Scientist: The target is arsenate reductase from Pseudidiomarina: MVVNTSQPILYGIPNCDTVKKAERWLNQHGIAYSFHDIRKQPLSKEQWQALVTLVGSEAIINKRSTSWRGLSESEQQLASSEAVVNLLQLHPTLMKRPLVTPIAATKPETFVIGFKEAVWAQEFQTA

The starting nanobody, numbered sequentially along its chain, is: QVQLQESGGGLVQAGGSLRLSCAASGSISGNFIMGWYRQAPGKQRELVAVIVSKRTEYADSVKGRFTISRDNAKNTVYLQMDSLRPEDTAVYYCNAIDMYGPLIAYWGQGTQVTVSS

Predicted starting complex, target first:
């Protein structure tokens, strides 16, 4: 079917505790979504550029990850969106997890990133 | 099954201006993130500009000279190119990413921009 009835896509890694918590929360609130494993199904440069532009270069990067600590000082400057996209291609675990977008079909270009129950309740309007 | 059609390329003298347009048509059902990339001979395709919601991103080499804009009602993105330089010479490609479902990427056929000195 070429007509896509939008539902959220959760970008993440299946064995991450925060992702598991987010998935449990979505299921408990009856929110349908599709899971995208960013390591097993790598995103293209252009797909990463789209996500970086949607979320923002600083907001999409998990600076507490092992991958972040392994970067050079210059790489950690996040000098341009292109630089951030290149890093995410090499180290998808640099992305804060999970990223969910869109929030609903009626709210295009919306997202949540990282699981925080109060934020998600507000954004998905379940509280 | 989205089709992208670019227009507006051509030959222009340095310092001049061009406006590129890219219209998306076909079975459109979701939120598309649209943008422009370019490829000069012997070089890799590079970002020019991307627009999503209220955010834009530009390559450093075009900031202040190029402006991306979008007409959501027409599913069309524009690239206003001012103060053109010979190094802007390239094939310019429209790109659209369907952020719903499988993140399908669509590309136009490209339009040649040539800036003479």
């Amino acid at each position: 079917m070429v007509v896509n009835t939008s539902q959220p896509i959760l970008y993440g890694i299946p064995n991450c505790d925060t992702v598991k918590k987010a998935e449990r929360w979505l299921n408990q609130h009856g929110i349908a979504y599709s899971f995208h494993d960013i390591r097993k199904q790598p995103l293209s440069k252009e797909q990463w550029q789209a996500l970086v532009t949607l979320v923002g270069s600083e907001a999409i990067i998990n600076k507490r990850s092992t991958s972040w600590r392994g970067l050079s000082e210059s790489e950690q400057q996040l000098a341009s969106s292109e630089a951030v996209v290149n890093l995410l291609q090499l180290h998808p675990t640099l992305m804060k997890r999970p990223l969910v977008t869109p929030i609903a079909a009626t709210k295009p270009e919306t997202f949540v990133i990282g699981f925080k129950e109060a934020v998600w309740a507000q954004e998905f309007q379940t509280a | 099954q989205v089709q992208l059609q670019e227009s507006g390329g051509g030959l222009v003298q340095a310092g001049g201006s061009l406006r590129l347009s890219c219209a998306a048509s076909g079975s459109i059902s979701g939120n598309f993130i649209m943008g422009w990339y370019r490829q000069a001979p012997g070089k890799q395709r590079e970002l020019v500009a991307v627009i999503v919601s209220k955010r834009t991103e530009y390559a450093d080499s075009v900031k202040g000279r190029f402006t991306i804009s979008r007409d959501n009602a027409k599913n069309t993105v524009y690239l206003q190119m001012d103060s053109l330089r010979p190094e802007d010479t390239a094939v310019y490609y429209c790109n659209a990413i369907d952020m719903y479902g499988p993140l399908i990427a669509y590309w136009g056929q490209g339009t040649q921009v040539t800036v003479s000195s």

Colleague: All the structures and outcomes here are computed predictions about the interface, not measurements.

Scientist: The first mutant is A105E, in CDR3, where the binder's alanine has no steady contact with the target. What happens?

Colleague: The modelled interaction gets stronger, so this becomes the parent sequence. The glutamate hydrogen-bonds to the target's Ser44 and rests against Gln47, while the binder's Arg45 gains a salt bridge to the target's Glu46. These gains probably outweigh placing the new negative charge near that same Glu46.

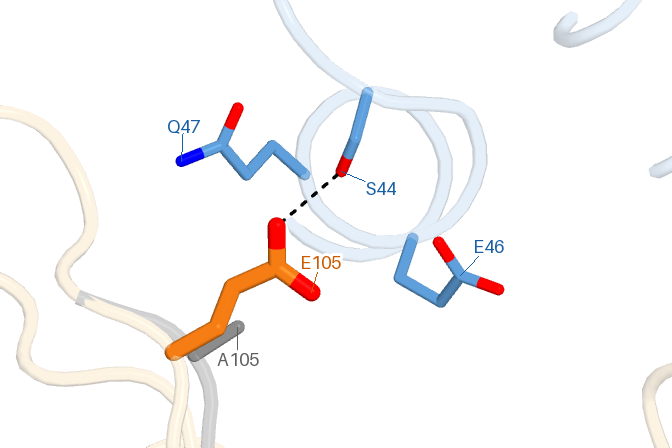
A105E beside Ser44, Glu46 and Gln47, with the old side chain gray, the new one orange and target residues blue. Only one of the repeated predictions is pictured each time, with dashes for its possible hydrogen bonds; the text counts only contacts that most of the models share.

Scientist: What about I97L+L103Y in CDR3? Ile97 lies against the target's Glu46 and Gln47. Leu103 touches Tyr11 and Gln47, and its backbone hydrogen-bonds to Gln47.

Colleague: Predicted affinity falls. Leu97 keeps the same partners. Tyr103 hydrogen-bonds to the target's His36 and reaches Leu43, but loses Tyr11 and the backbone bond. The larger ring may displace the loop, though either substitution could be responsible.

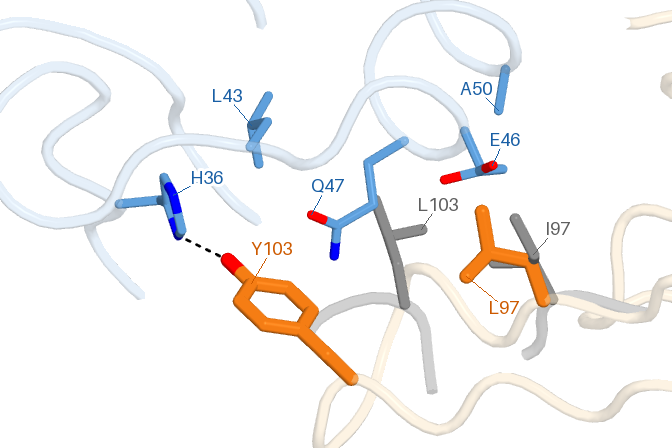
I97L+L103Y near the target's His36, Leu43, Glu46 and Gln47, with the old binder laid onto the new pose.

Scientist: And M99L+Y100R, in the same loop? Met99 touches the target's Pro108, while Tyr100 contacts its Ser6 and Pro102 and hydrogen-bonds to its Ala105 backbone.

Colleague: This mutant is expected to be a stronger binder, and both substitutions carry forward. Leu99 and Arg100 both lean on Pro108, and the tyrosine's contacts disappear. Elsewhere, the binder's Val52 trades Thr53 and Leu54 for Glu109. The contacts don't clearly explain the gain.

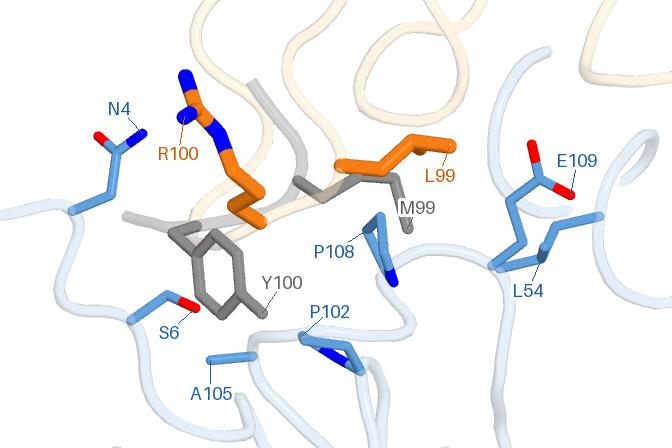
M99L+Y100R with the target's Ser6, Pro102, Ala105 and Pro108.

Scientist: Next is G101T+E105R. Gly101 only grazes the target's Ile9 and Tyr11, and Glu105 bonds to Ser44 close to the acidic Glu46.

Colleague: The modelled interaction gets much weaker. Arg105 keeps the Ser44 bond and forms a salt bridge with the target's Glu46, but the binder's Arg45 loses its own. Thr101 meets Val3 and Thr5. A branched residue may distort a loop shaped around glycine, though the two effects can't be separated.

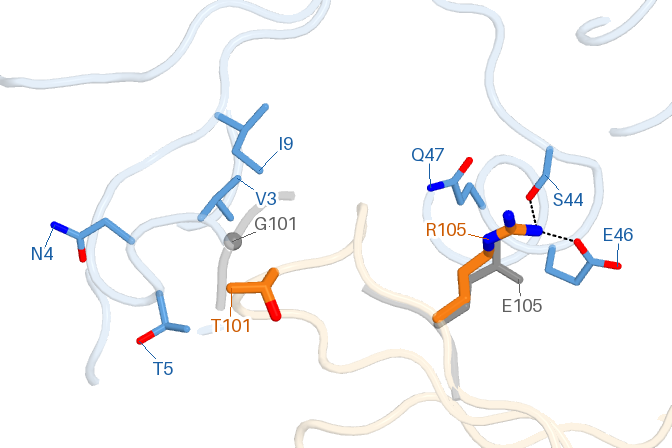
G101T+E105R with the target's Val3, Thr5, Ser44, Glu46 and Gln47.

Scientist: How does G30A+E57Q+L99I fare? Gly30 in CDR1 skims the target's Pro108 and Glu109, and Leu99 touches Pro108. Glu57 in CDR2 hydrogen-bonds to Gln49, Thr53 and Ser81.

Colleague: It comes out as a weaker predicted binder. Ala30 hardly engages and Ile99 adds contact with Glu109, while Gln57 still touches Thr53 but loses the hydrogen bonds. I suspect those polar target residues suit a carboxylate better than an amide, but this mutant doesn't isolate that.

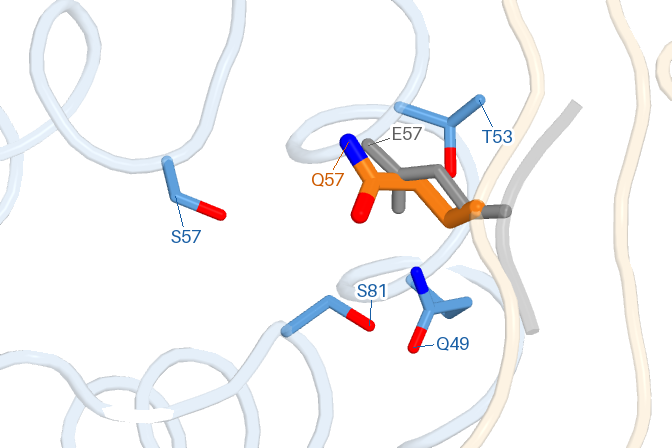
E57Q near the target's Gln49, Thr53 and Ser81.

Scientist: Now E57D+R100L+P102L. Glu57 has those same hydrogen bonds, and Arg100 rests on the target's Pro108. The binder's Pro102 just brushes Ile9, Tyr11 and Gln47.

Colleague: Predicted affinity rises, making this the new parent sequence. Asp57 keeps the Thr53 bond and touches Ser81, and Leu102 has no steady partner. Leu100 settles among the target's Ser6, Gln7, Pro102 and Ala105, and the binder's Asn31 gains a hydrogen bond to that alanine's backbone. A compact hydrophobic side chain plausibly suits this patch, although the credit belongs to the combination.

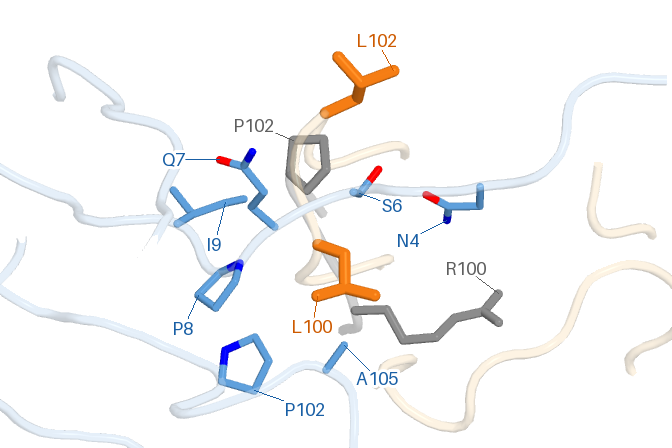
R100L+P102L with the target's Ser6, Gln7, Ile9, Pro102 and Ala105.

Scientist: What does R55H+G101D+L103Y do? Arg55 in CDR2 hydrogen-bonds to the target's backbone at Thr53, Leu54 and Val55. Gly101 now bonds backbone to backbone with Gln7, and Leu103 contacts Ile9, Tyr11 and Gln47.

Colleague: Predicted affinity falls sharply. His55 and Asp101 hardly reach the target, and Tyr103 exchanges the leucine's contacts for a hydrogen bond to Gln41. Losing anchors in both loops probably explains the size of the drop.

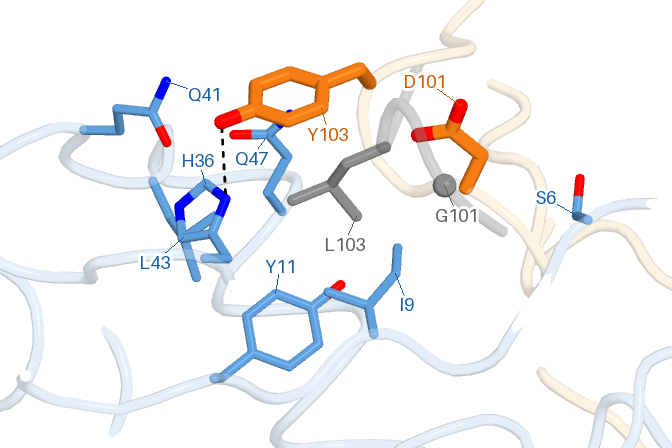
G101D+L103Y with the target's Ile9, Tyr11, Gln41 and Gln47.

Scientist: And R55K alone? Besides its bonds to the target's backbone, the arginine lies against Gly56.

Colleague: The result is a much weaker predicted binder. Lysine retains only the bond to Leu54, so positive charge seems insufficient. Arginine's broad guanidinium group can donate to several carbonyls at once, which probably suits the exposed backbone at the end of this target helix.

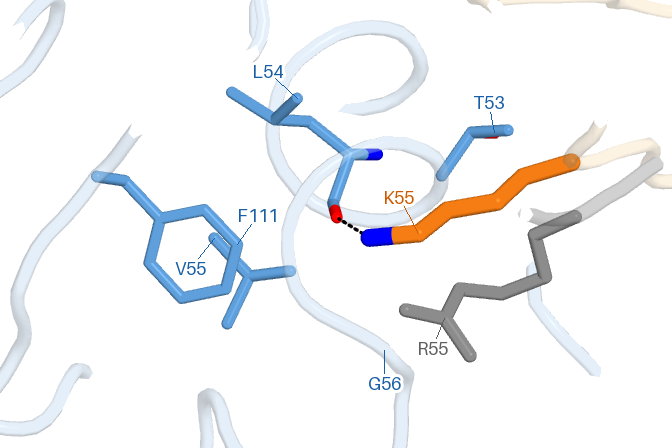
R55K beside the target's Thr53, Leu54, Val55 and Gly56.

Scientist: Then there is L100W, replacing the leucine among the target's Ser6, Gln7, Pro102 and Ala105.

Colleague: The modelled interaction weakens. Tryptophan keeps those partners and adds Ala104, but the binder's Asn31 loses its hydrogen bond and Arg55 loses its bonds to Thr53 and Val55. The bulky ring may shift the binder enough to cost more than it adds.

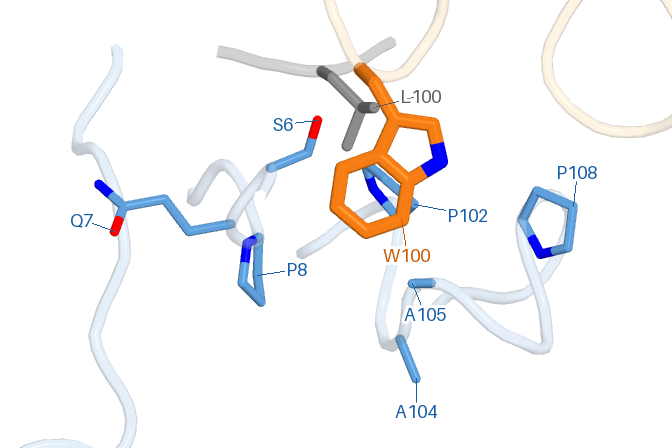
L100W with the target's Ser6, Gln7, Pro102, Ala104 and Ala105.

Scientist: What about D98N? This CDR3 aspartate has no consistent partner on the target.

Colleague: There is a large fall in predicted affinity. Asn98 gains a hydrogen bond to the target's Asn4, yet the binder's Asn31 loses its bond and Arg55 lets go of Thr53 and Gly56. The aspartate might help hold CDR3 in shape, but its contacts with the target can't tell us that.

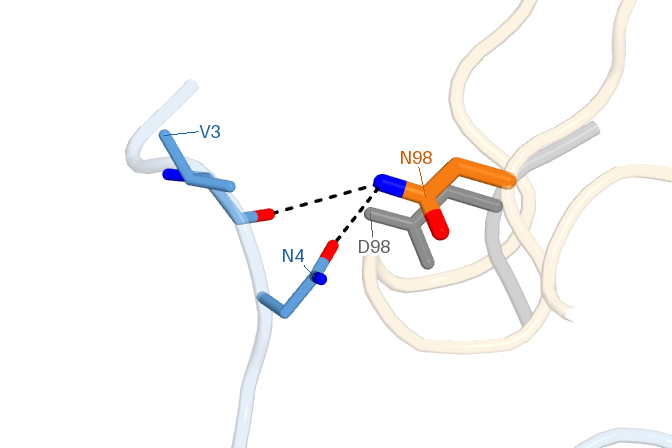
D98N near the target's Val3 and Asn4.

Scientist: In D57I, the residue replaced is the aspartate that hydrogen-bonds to the target's Thr53 and touches Ser81.

Colleague: That mutant is expected to bind more weakly. Isoleucine still meets Thr53, but it cannot make the side-chain hydrogen bond and it loses Ser81. These hydroxyl-bearing residues seem to favor an acceptor over a hydrocarbon.

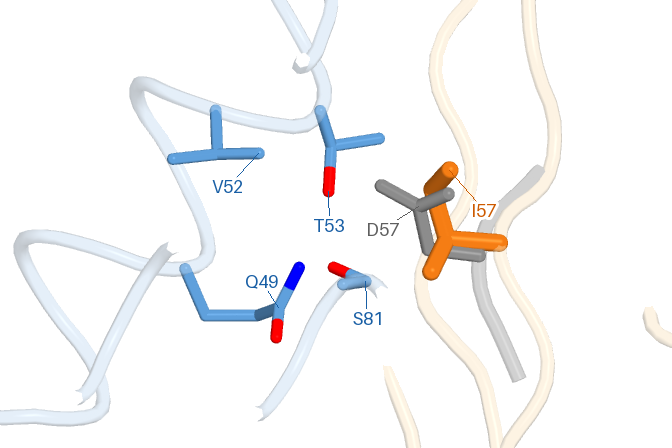
D57I with the target's Gln49, Thr53 and Ser81.

Scientist: How about V50N+R55S, both in CDR2? Val50 sits against the target's Gln49 and Thr53, and Arg55 holds the helix end.

Colleague: The modelled interaction gets far weaker. Asn50 keeps only Thr53, which Ser55 scarcely reaches, and the binder's Ser53 loses its backbone bond to Glu109. Given the lysine result, removing arginine could be enough, so the cost of Asn50 is unclear.

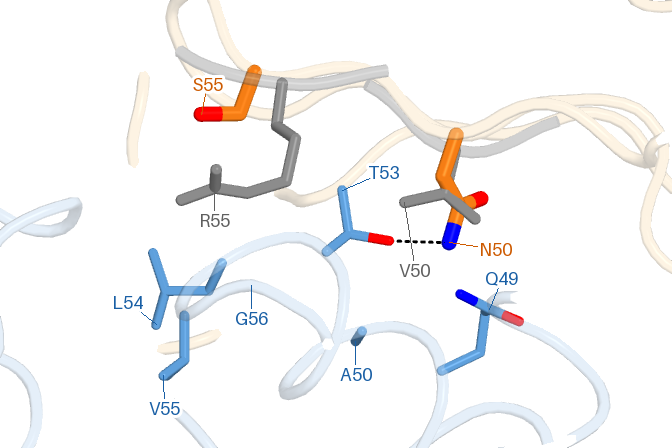
V50N+R55S with the target's Gln49, Thr53, Leu54 and Val55.

Scientist: Take G101N by itself. The glycine's backbone bonds to that of the target's Gln7.

Colleague: Predicted affinity drops steeply. The Gln7 bond is gone, and asparagine only skims the target's Asn4 and Thr5. Together with the threonine and aspartate mutants, this suggests the loop needs glycine's small size or its freedom of backbone angles.

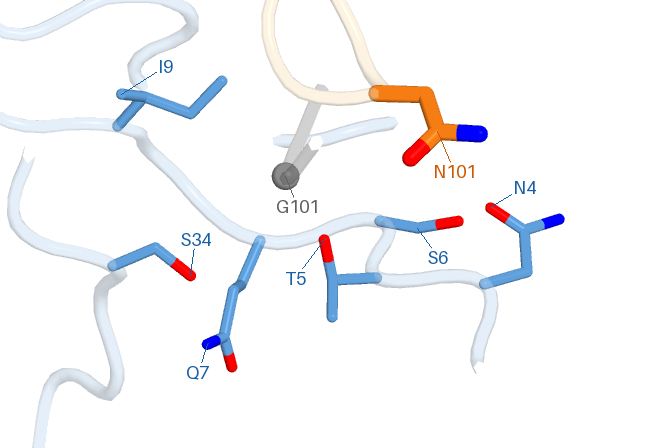
G101N with the target's Asn4, Thr5 and Gln7.

Scientist: What happens with N31R+L100I? Asn31 in CDR1 bonds to the target's Ala105 backbone and touches Pro108, while Leu100 contacts Ser6, Gln7, Pro102 and Ala105.

Colleague: A weaker binder is predicted. Arg31 loses the bond and only grazes Pro108. Ile100 touches the target's Pro102 and Pro108 but leaves the other partners, and Gly101 loses its Gln7 bond. Branching closer to the backbone may fit less well here, though Arg31 could also account for the decline.

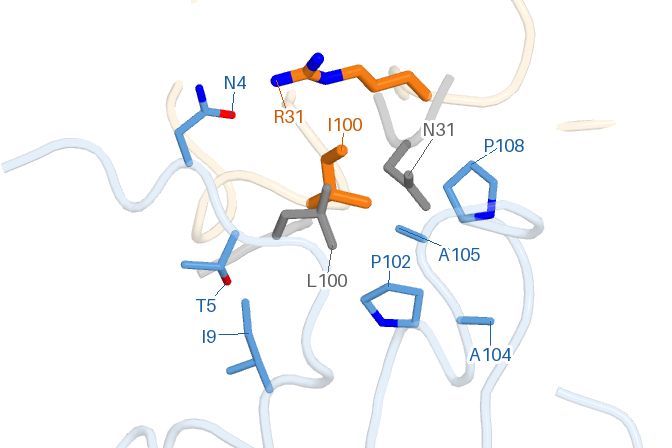
N31R+L100I with the target's Pro102, Ala105 and Pro108.

Scientist: And G30S+R55Y? Gly30 has only marginal contact with the target's Pro108, while Arg55 bonds to the backbone from Thr53 to Val55.

Colleague: The modelled interaction weakens greatly. Ser30 stays just as peripheral, and Tyr55 merely brushes Thr53. The lost arginine bonds are the likelier cause, as with the other replacements at that position.

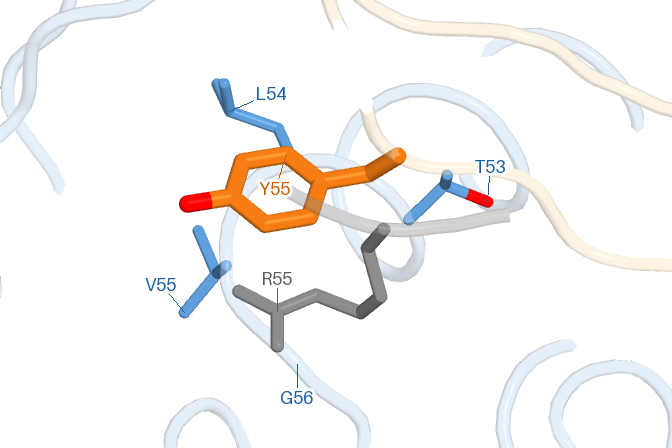
R55Y beside the target's Thr53, Leu54, Val55 and Gly56.

Scientist: Consider I97F. The isoleucine lies along a target helix, against Glu46, Gln47 and Ala50.

Colleague: Predicted affinity goes down. Phenylalanine touches the same residues, but the binder's Leu100 loses Ser6, Leu103 loses Ile9 and Arg55 loses its Val55 bond. The ring gains no new partner and may push its neighbors out of place.

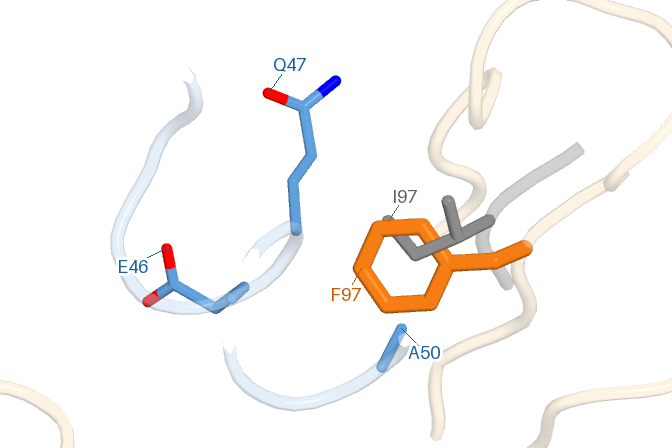
I97F against the target's Glu46, Gln47 and Ala50.

Scientist: What of S29I+I33F+D98H? Ser29 and Asp98 have no steady target contacts, and Ile33 in CDR1 touches the target's Ala50 and Leu54.

Colleague: It is expected to be a weaker binder. Ile29 and His98 remain unengaged. Phe33 keeps Ala50 but swaps Leu54 for Gln49 and Thr53, and the binder's Asn31 loses its contacts. Giving up a hydrophobic partner may matter, as may removing Asp98, but neither is isolated here.

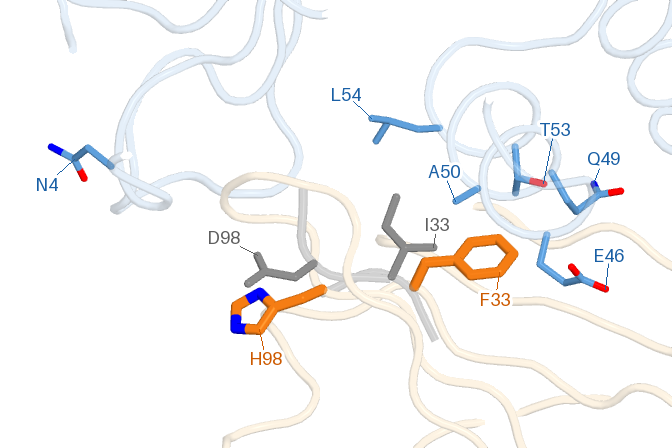
I33F+D98H with the target's Gln49, Ala50, Thr53 and Leu54.

Scientist: How does V50T+D57N do? Val50 contacts the target's Gln49 and Thr53, and Asp57 bonds to Thr53 and touches Ser81.

Colleague: The modelled interaction gets much weaker. Both new residues hydrogen-bond to Thr53, but their contacts with Gln49 and Ser81 vanish, as does the backbone bond from the binder's Ser53 to Glu109. A bond to Thr53 apparently isn't enough. The valine's nonpolar surface, the aspartate's charge or both may be needed.

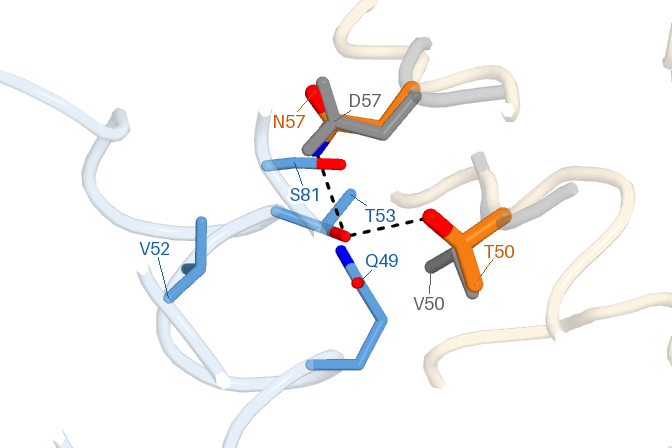
V50T+D57N with the target's Gln49, Thr53 and Ser81.

Scientist: Which design is best overall?

Colleague: The parent sequence carrying E57D+M99L+Y100L+P102L+A105E relative to the start. It is expected to be a far stronger binder than the starting nanobody, and its interface is predicted with confidence.

Its sequence is: QVQLQESGGGLVQAGGSLRLSCAASGSISGNFIMGWYRQAPGKQRELVAVIVSKRTDYADSVKGRFTISRDNAKNTVYLQMDSLRPEDTAVYYCNAIDLLGLLIEYWGQGTQVTVSS

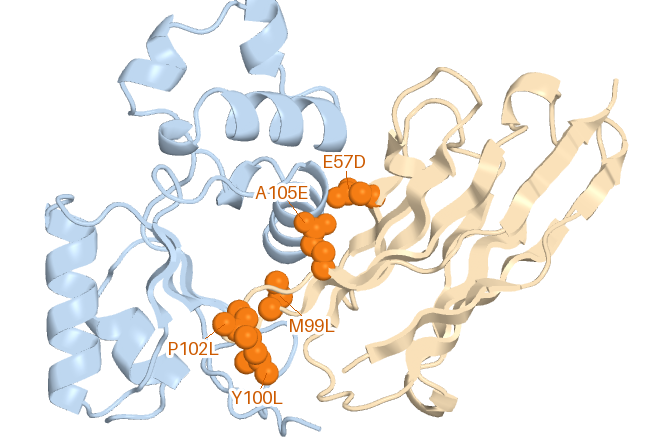
The final complex, with the target pale blue, the binder pale orange and side chains that differ from the start as orange spheres.

Scientist: So what does this target want from a binder?

Colleague: In CDR2, the predictions favor Arg55 to hold the target's backbone from Thr53 to Val55, and an acidic residue at 57 facing Thr53 and Ser81. In CDR3, they favor Gly101 against the target's Gln7, a leucine at 100 by its Pro102 and Ala105, and Glu105 bonding to Ser44. Asp98 is worth keeping despite having no steady contact.

The best model also places medium-sized aliphatic side chains at binder positions 33, 50, 97 and 103, along the target's helix and toward Ile9 and Tyr11. Asn31 bonds to the target's Ala105 backbone, while Ser53 and the framework's Arg70 hold Glu109. Of these, only position 97 is tested by itself.

The predictions disfavor replacing Arg55, even with lysine, putting a side chain at 101, removing the charge at 57, or adding bulky rings at 97 and 100. They give little reward for a new contact that comes at the expense of the existing bonds to the target's backbone.